Side-chain swaps in a minibinder against a mycobacterial protein

The target was an antibiotic biosynthesis monooxygenase domain-containing protein from Mycobacterium.

Target sequence: MTVIVLLELKFKPDEVGAGRELMGRTLETTRAFEGNLRTDVWVDEDDEAHWIIYEEWESVEHDEAYRAFRAGEGKVTQLPPLLAAPPVKTRYTTTDV

Starting binder sequence: MKELLEFLEEFEDDELAQEVIEEVMRNFEEFGGDIYDLTPEEFKSFKEWVLNGIRKKRRERNR

Backbone model:
Amino acid sequence: MTVIVLLELKFKPDEVGAGRELMGRTLETTRAFEGNLRTDVWVDEDDEAHWIIYEEWESVEHDEAYRAFRAGEGKVTQLPPLLAAPPVKTRYTTTDV
Amino acid sequence: MKELLEFLEEFEDDELAQEVIEEVMRNFEEFGGDIYDLTPEEFKSFKEWVLNGIRKKRRERNR
């Protein structure tokens, strides 16, 4: 069952440029990871430091394998210092309406 | 670890701060962090996020 993940990032105002460079490299790995169907970046029209990373995964298991990778070998240690708030991850399934 | 416990202890009687701390901890761990093995840089970020969150919630309550 396909799952949707929204990852909200709030960069410090003076770190948006560094954030763009870091996430450009980081998301290459995300898009290449087994089970990633799509990864897009949405930027708040009123706040260039406020992003949503939109991800589609083939299954919960694929999302969880990616998460485990980022908890260990793939940890992005350079990201937290750029953020004004902790990232917020929310996972969704779809419904027929 | 000792520094984390001392930081958390400052807020043990503050319900609003406790809510913020729990939220920051949950989000930190969901993003791949290990709250029980923080680097100095991660701990600095953790503290900034907690303090910023507390300030924001107090401002919202006083509006």
């Amino acid at each position: 069952m396909t799952v949707i993940v929204l990852l909200e990032l709030k960069f410090k105002p003076d770190e948006v440029g560094a954030g763009r460079e870091l996430m450009g490299r980081t998301l290459e790995t995300t898009r290449a990871f087994e089970g990633n169907l799509r990864t897009d970046v949405w930027v708040d029209e009123d706040d260039e430091a406020h992003w949503i990373i939109y991800e589609e995964w083939e299954s919960v298991e694929h999302d969880e394998a990616y998460r485990a990778f980022r908890a260990g070998e793939g940890k992005v240690t350079q990201l937290p210092p750029l953020l004004a708030a902790p990232p917020v991850k929310t996972r969704y399934t779809t419904t027929d309406v | 670890m000792k520094e984390l416990l001392e930081f958390l202890e400052e807020f043990e009687d503050d319900e609003l701060a406790q809510e913020v701390i729990e939220e920051v901890m949950r989000n930190f761990e969901e993003f791949g962090g290990d709250i029980y093995d923080l680097t100095p840089e991660e701990f600095k970020s953790f503290k900034e996020w907690v303090l910023n969150g507390i300030r924001k919630k107090r401002r919202e309550r006083n509006r």

All structures and binding outcomes here were computed predictions, and none was measured in an experiment.

The first swap was S45T in the binder's third helix, where Ser45 rested against target Pro80. The call for S45T was that predicted binding went up, and the swap was kept. Thr45 still met Pro80. Elsewhere, binder Asn27 gained a hydrogen bond to the backbone of target Pro87, while binder Val24 and Phe31 drew away from target Pro86 and Leu79, respectively. Threonine's extra methyl group may have suited the nonpolar proline ring.

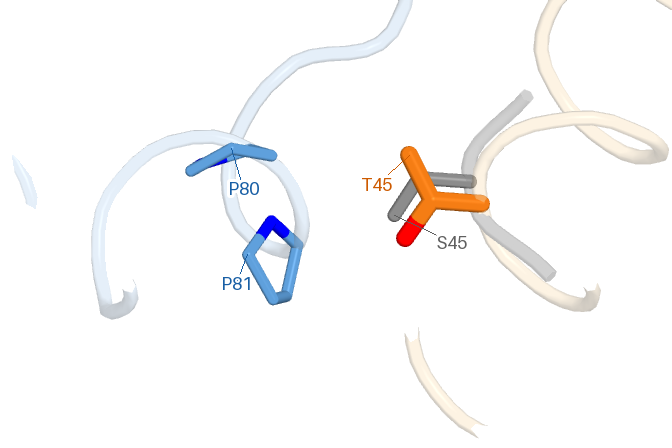
S45T beside target Pro80 and Pro81, with the old side chain gray, the new one orange and target residues blue. These views use one predicted model apiece and draw its polar contacts as dashes; the text counts only contacts that most of the models share.

Next came F31I in the second helix, where Phe31 lay against target Leu7 and Pro87. The variant showed poorer predicted binding and was dropped. Ile31 reached only Pro87, and binder Asn27 lost its hydrogen bond. In these surroundings, the shorter, branched side chain probably filled the nonpolar patch less well.

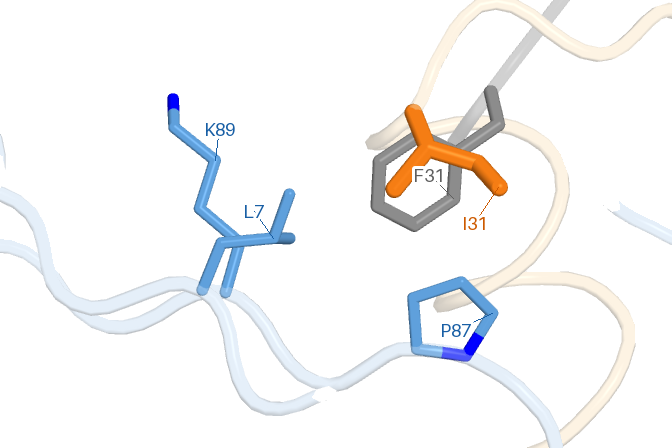
F31I near target Leu7, Pro87 and Lys89.

E30D/F31I paired that swap with a change at binder Glu30, which grazed target Lys89. The binder bearing both was predicted to underperform the best design so far. Asp30 lay against Lys89 and formed a salt bridge with target Arg67, while Ile31 met target Pro80 and Pro87 but missed Leu7. Binder Asn52 lost its hydrogen bond to the backbone of target Ala84. The gains apparently did not cover the losses.

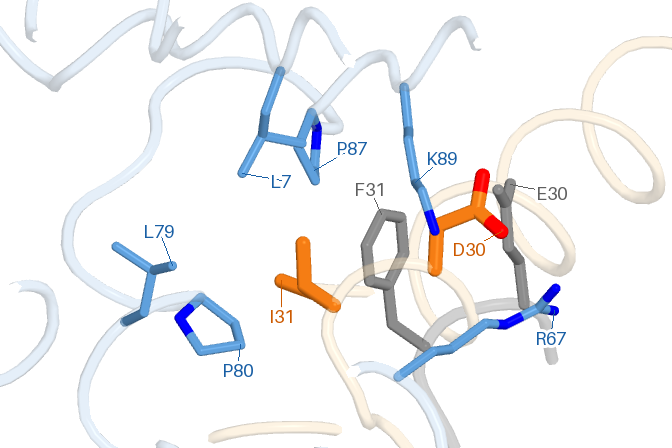
E30D/F31I among target Leu7, Arg67, Pro80, Pro87 and Lys89.

The binder was then altered by N27W/F31L/N52F, replacing Phe31 and the two asparagines that had bonded to the target backbone at Pro87 and Ala84. Its modelled grip was thereby loosened. Trp27 kept the backbone bond and spread across target Leu7, Pro87, Val88 and Lys89, while Leu31 met target Pro80 and Phe52 met target Ala85. The binder shifted, and its Glu42 lost a salt bridge to target Lys75. Added bulk may have forced the move, though no single swap could be blamed.

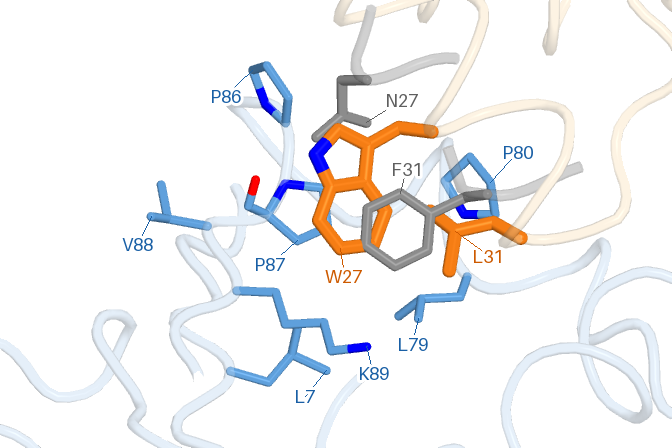
N27W and F31L with target Leu7, Pro80 and Pro86 through Lys89.

D13G/F31I combined the change at Phe31 with one at binder Asp13, a loop residue with no lasting target contact. In predicted binding, the variant was impaired. As with F31I alone, Ile31 held only target Pro87 and binder Asn27 lost its hydrogen bond, so glycine offered no evident rescue.

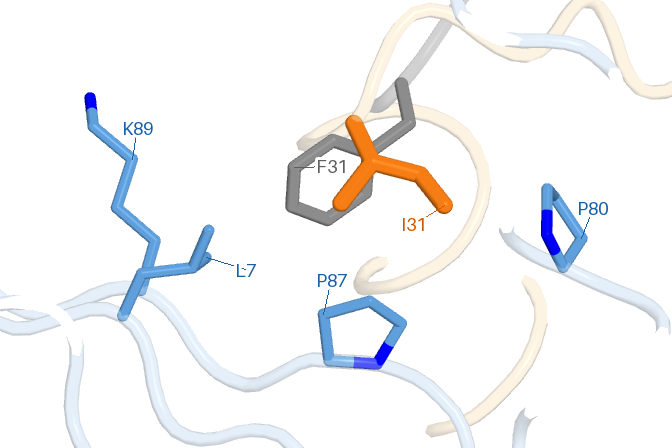
F31I with target Leu7, Pro80, Pro87 and Lys89.

V24T/F31I instead changed Phe31 together with binder Val24, which just brushed target Pro86. In the model, the pair appeared to impair binding. Thr24 stayed at the fringe of Pro86, and the contacts lost with F31I alone were lost again, suggesting the same cause.

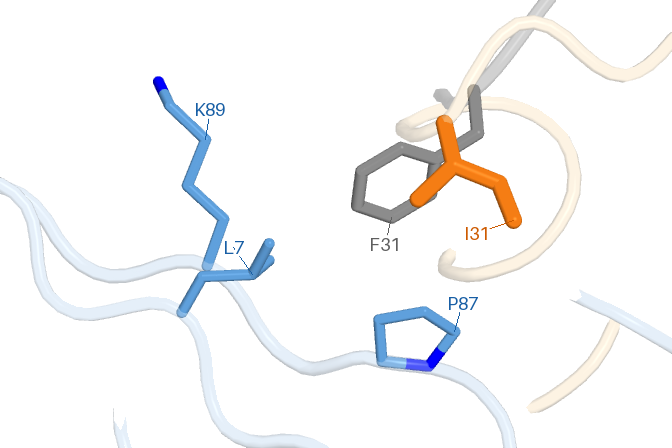
F31I alongside target Leu7, Pro87 and Lys89.

V24S/N27D/T45I changed binder residues facing the target's prolines: Val24 near Pro86, Asn27 on Pro86 and Pro87, and Thr45 on Pro80. The call was that predicted binding fell sharply. No reliable bound arrangement emerged, so contacts could not explain the fall. One possibility was that aspartate, unlike asparagine, could not donate a side-chain hydrogen bond.

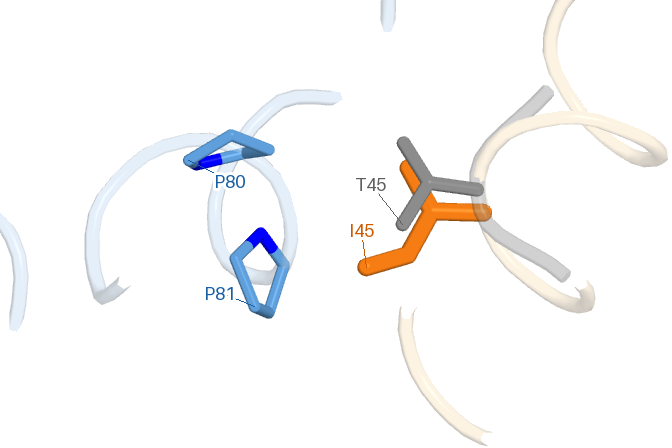
T45I next to target Pro80 and Pro81.

E48R replaced Glu48 in the binder's third helix, the salt-bridge partner of target Lys12. The variant showed far poorer predicted binding, and the binder could not be placed with confidence. The charge reversal probably turned attraction to Lys12 into repulsion.

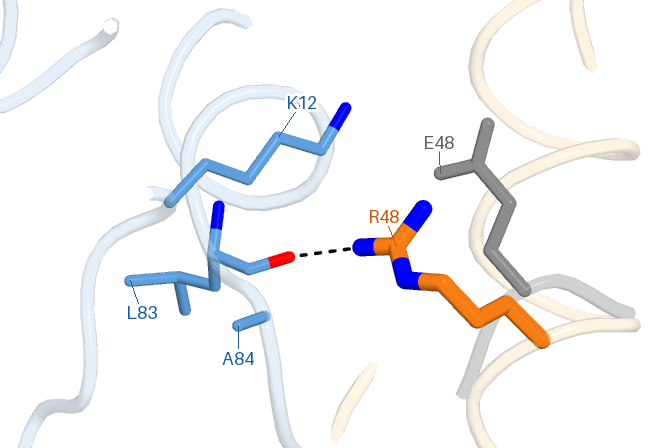
E48R with target Lys12, Leu83 and Ala84.

F31N/E48K/K56Y changed the nonpolar contact at Phe31, the salt bridge at Glu48, and binder Lys56, which sat near the like charge of target Lys10. This binder was predicted to underperform the best design so far by a wide margin, and its position was uncertain. Another positive charge facing target Lys12 was a likely cause, though the other swaps may have contributed.

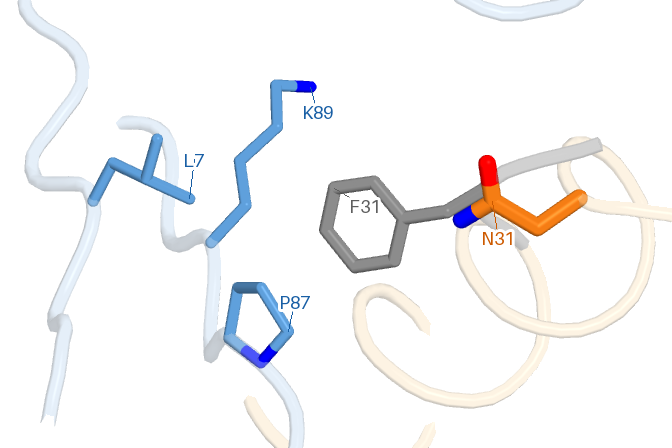
F31N near target Leu7, Pro87 and Lys89.

The binder was next altered by N27Y, where Asn27 touched target Pro86 and bonded to the Pro87 backbone. Its computed grip stayed about as it was, and the swap was not kept. Tyr27 lay across both prolines without the hydrogen bond. Binder Phe31 lost target Leu7 and Pro87, and binder Trp49 also lost Pro87. The new ring's packing may have roughly repaid these losses.

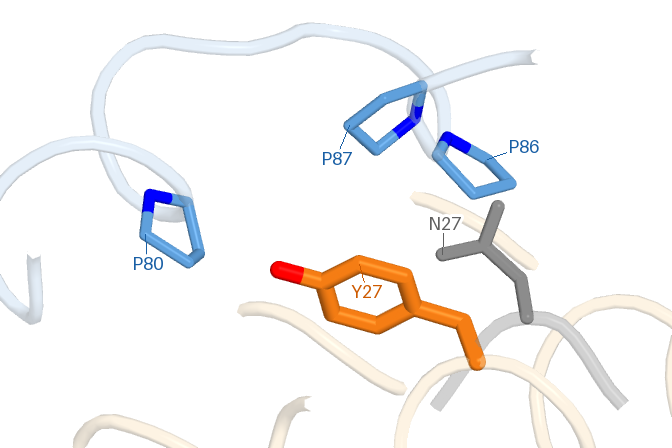
N27Y beside target Pro80, Pro86 and Pro87.

F31R/E42D replaced the ring on target Leu7 and Pro87 and shortened the acid paired with target Lys75. In predicted binding, the variant was essentially unchanged, leaving S45T alone as the best design so far. Arg31 only skimmed target Arg70, Ala71, Lys75, Pro80 and Pro87, and Asp42 had no steady partner. The contacts did not explain this tolerance, but neither the ring nor that salt bridge seemed indispensable.

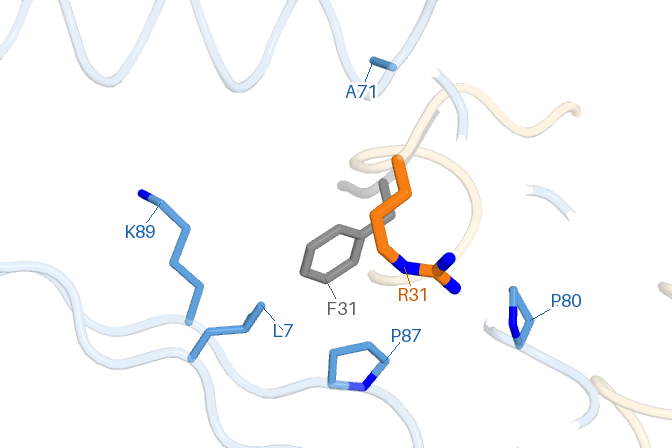
F31R among target Leu7, Ala71, Pro80 and Pro87.

L16I/V24T/N27R lay in the binder's second helix. Leu16 had no steady target contact, Val24 grazed target Pro86, and Asn27 held Pro86 and the Pro87 backbone. The combination appeared to improve predicted binding and was carried forward. Arg27 rested on target Pro86 and Val88 without the hydrogen bond, while Ile16 and Thr24 made no lasting contact. Arginine's long aliphatic stem may have suited that nonpolar surface, but its effect was not isolated.

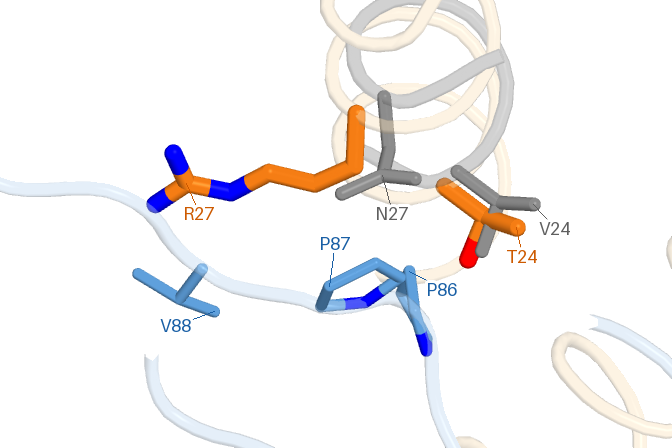
V24T and N27R with target Pro86, Pro87 and Val88.

W49V changed Trp49 in the binder's third helix, which covered target Pro80 and Leu83 through Pro87 and hydrogen-bonded to the Leu83 backbone. The call for W49V was that predicted binding went far down. No dependable complex was found. Valine probably could not replace the broad indole ring, and its side chain had no hydrogen-bond donor.

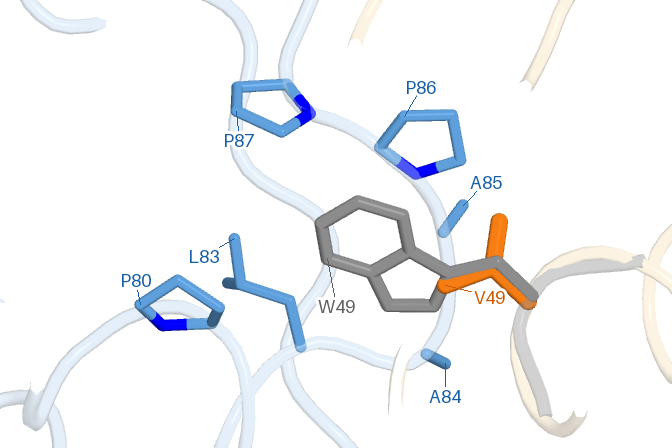
W49V laid onto the earlier design's pose, with target Pro80 and Leu83 through Pro87.

E30S/E48W removed two binder acids: Glu30, by then without a steady partner, and Glu48, still paired with target Lys12. The variant showed much poorer predicted binding and had no trustworthy placement. Loss of the salt bridge was again a plausible reason, although tryptophan's bulk or the serine could also have mattered.

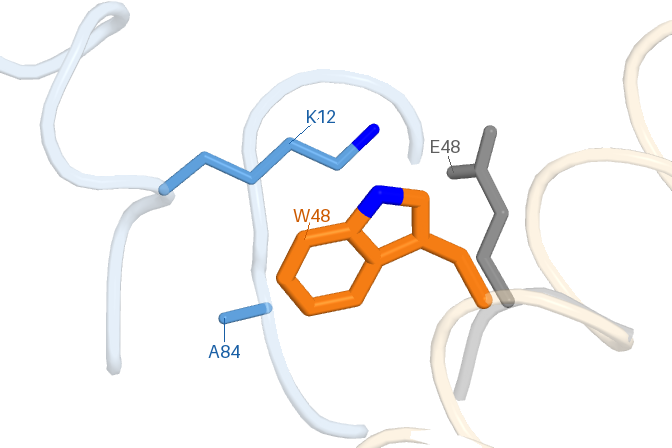
E48W near target Lys12 and Ala84.

L38M changed Leu38, a binder loop residue with no persistent target contact. The binder bearing it was predicted to outperform the best design so far, and the swap was kept. Met38 made no steady contact either, so the interface offered no explanation for the gain.

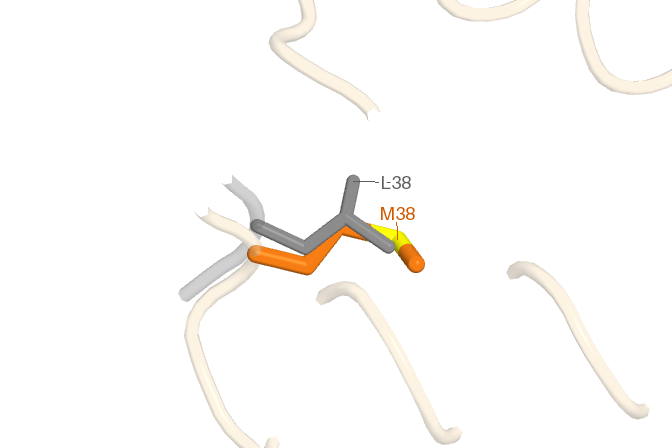
L38M, with no target residue close enough to be drawn.

On this background, the binder was again altered by E30D/F31I. Beforehand, Glu30 brushed target Lys89 and Phe31 lay on target Leu7 and Pro87. The modelled grip was thereby tightened, and both swaps were kept. Asp30 settled against Lys89, and Ile31 reached target Leu7, Leu79, Pro80 and Pro87. Binder Arg27, Phe28 and Glu42 gained contacts with target Pro87, Pro80 and Thr77, respectively. In exchange, binder Gly32 lost a backbone hydrogen bond to target Lys75, and binder Trp49 and Asn52 let go of target Ala84. Because the same pair had earlier lowered predicted binding, the swaps adopted in between probably let the helix seat differently, bringing isoleucine fully onto the nonpolar patch.

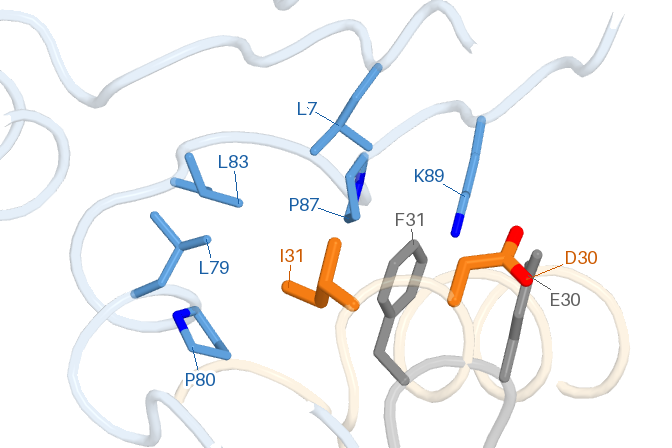
E30D/F31I with target Leu7, Leu79, Pro80, Pro87 and Lys89.

The best design overall carried L16I/V24T/N27R/E30D/F31I/L38M/S45T. It was predicted to bind far better than the starting binder, with a confidently modelled interface.

Final sequence: MKELLEFLEEFEDDEIAQEVIEETMRRFEDIGGDIYDMTPEEFKTFKEWVLNGIRKKRRERNR

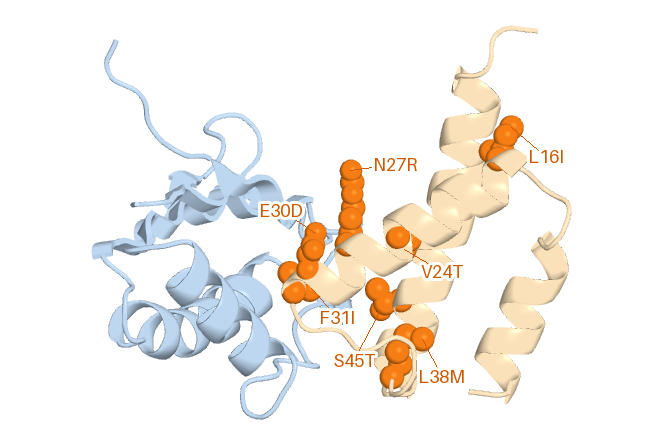
The whole final complex, with the target pale blue, the binder pale orange and side chains that differ from the start as orange spheres.

Taken together, the predictions favored a binder that covered the target's proline-rich surface from Leu79 to Pro87. Its clearest anchors were Trp49, a broad ring bonded to the backbone of target Leu83, and Glu48, an acid facing target Lys12. Around them, the predictions favored threonine at binder position 45 against target Pro80 and Pro81 and, within a group of swaps, arginine at 27 along target Pro86 and Pro87. Methionine at 38 helped for reasons the contacts did not show.

Binder position 31 depended on its surroundings. Isoleucine there, with Asp30 against target Lys89, was favored only after the changes at 16, 24, 27 and 38, when it spanned the patch from target Leu7 to Leu79. The predictions argued against introducing it without that setting, against shrinking Trp49 to a small side chain, and against trading Glu48 for a positive or bulky one.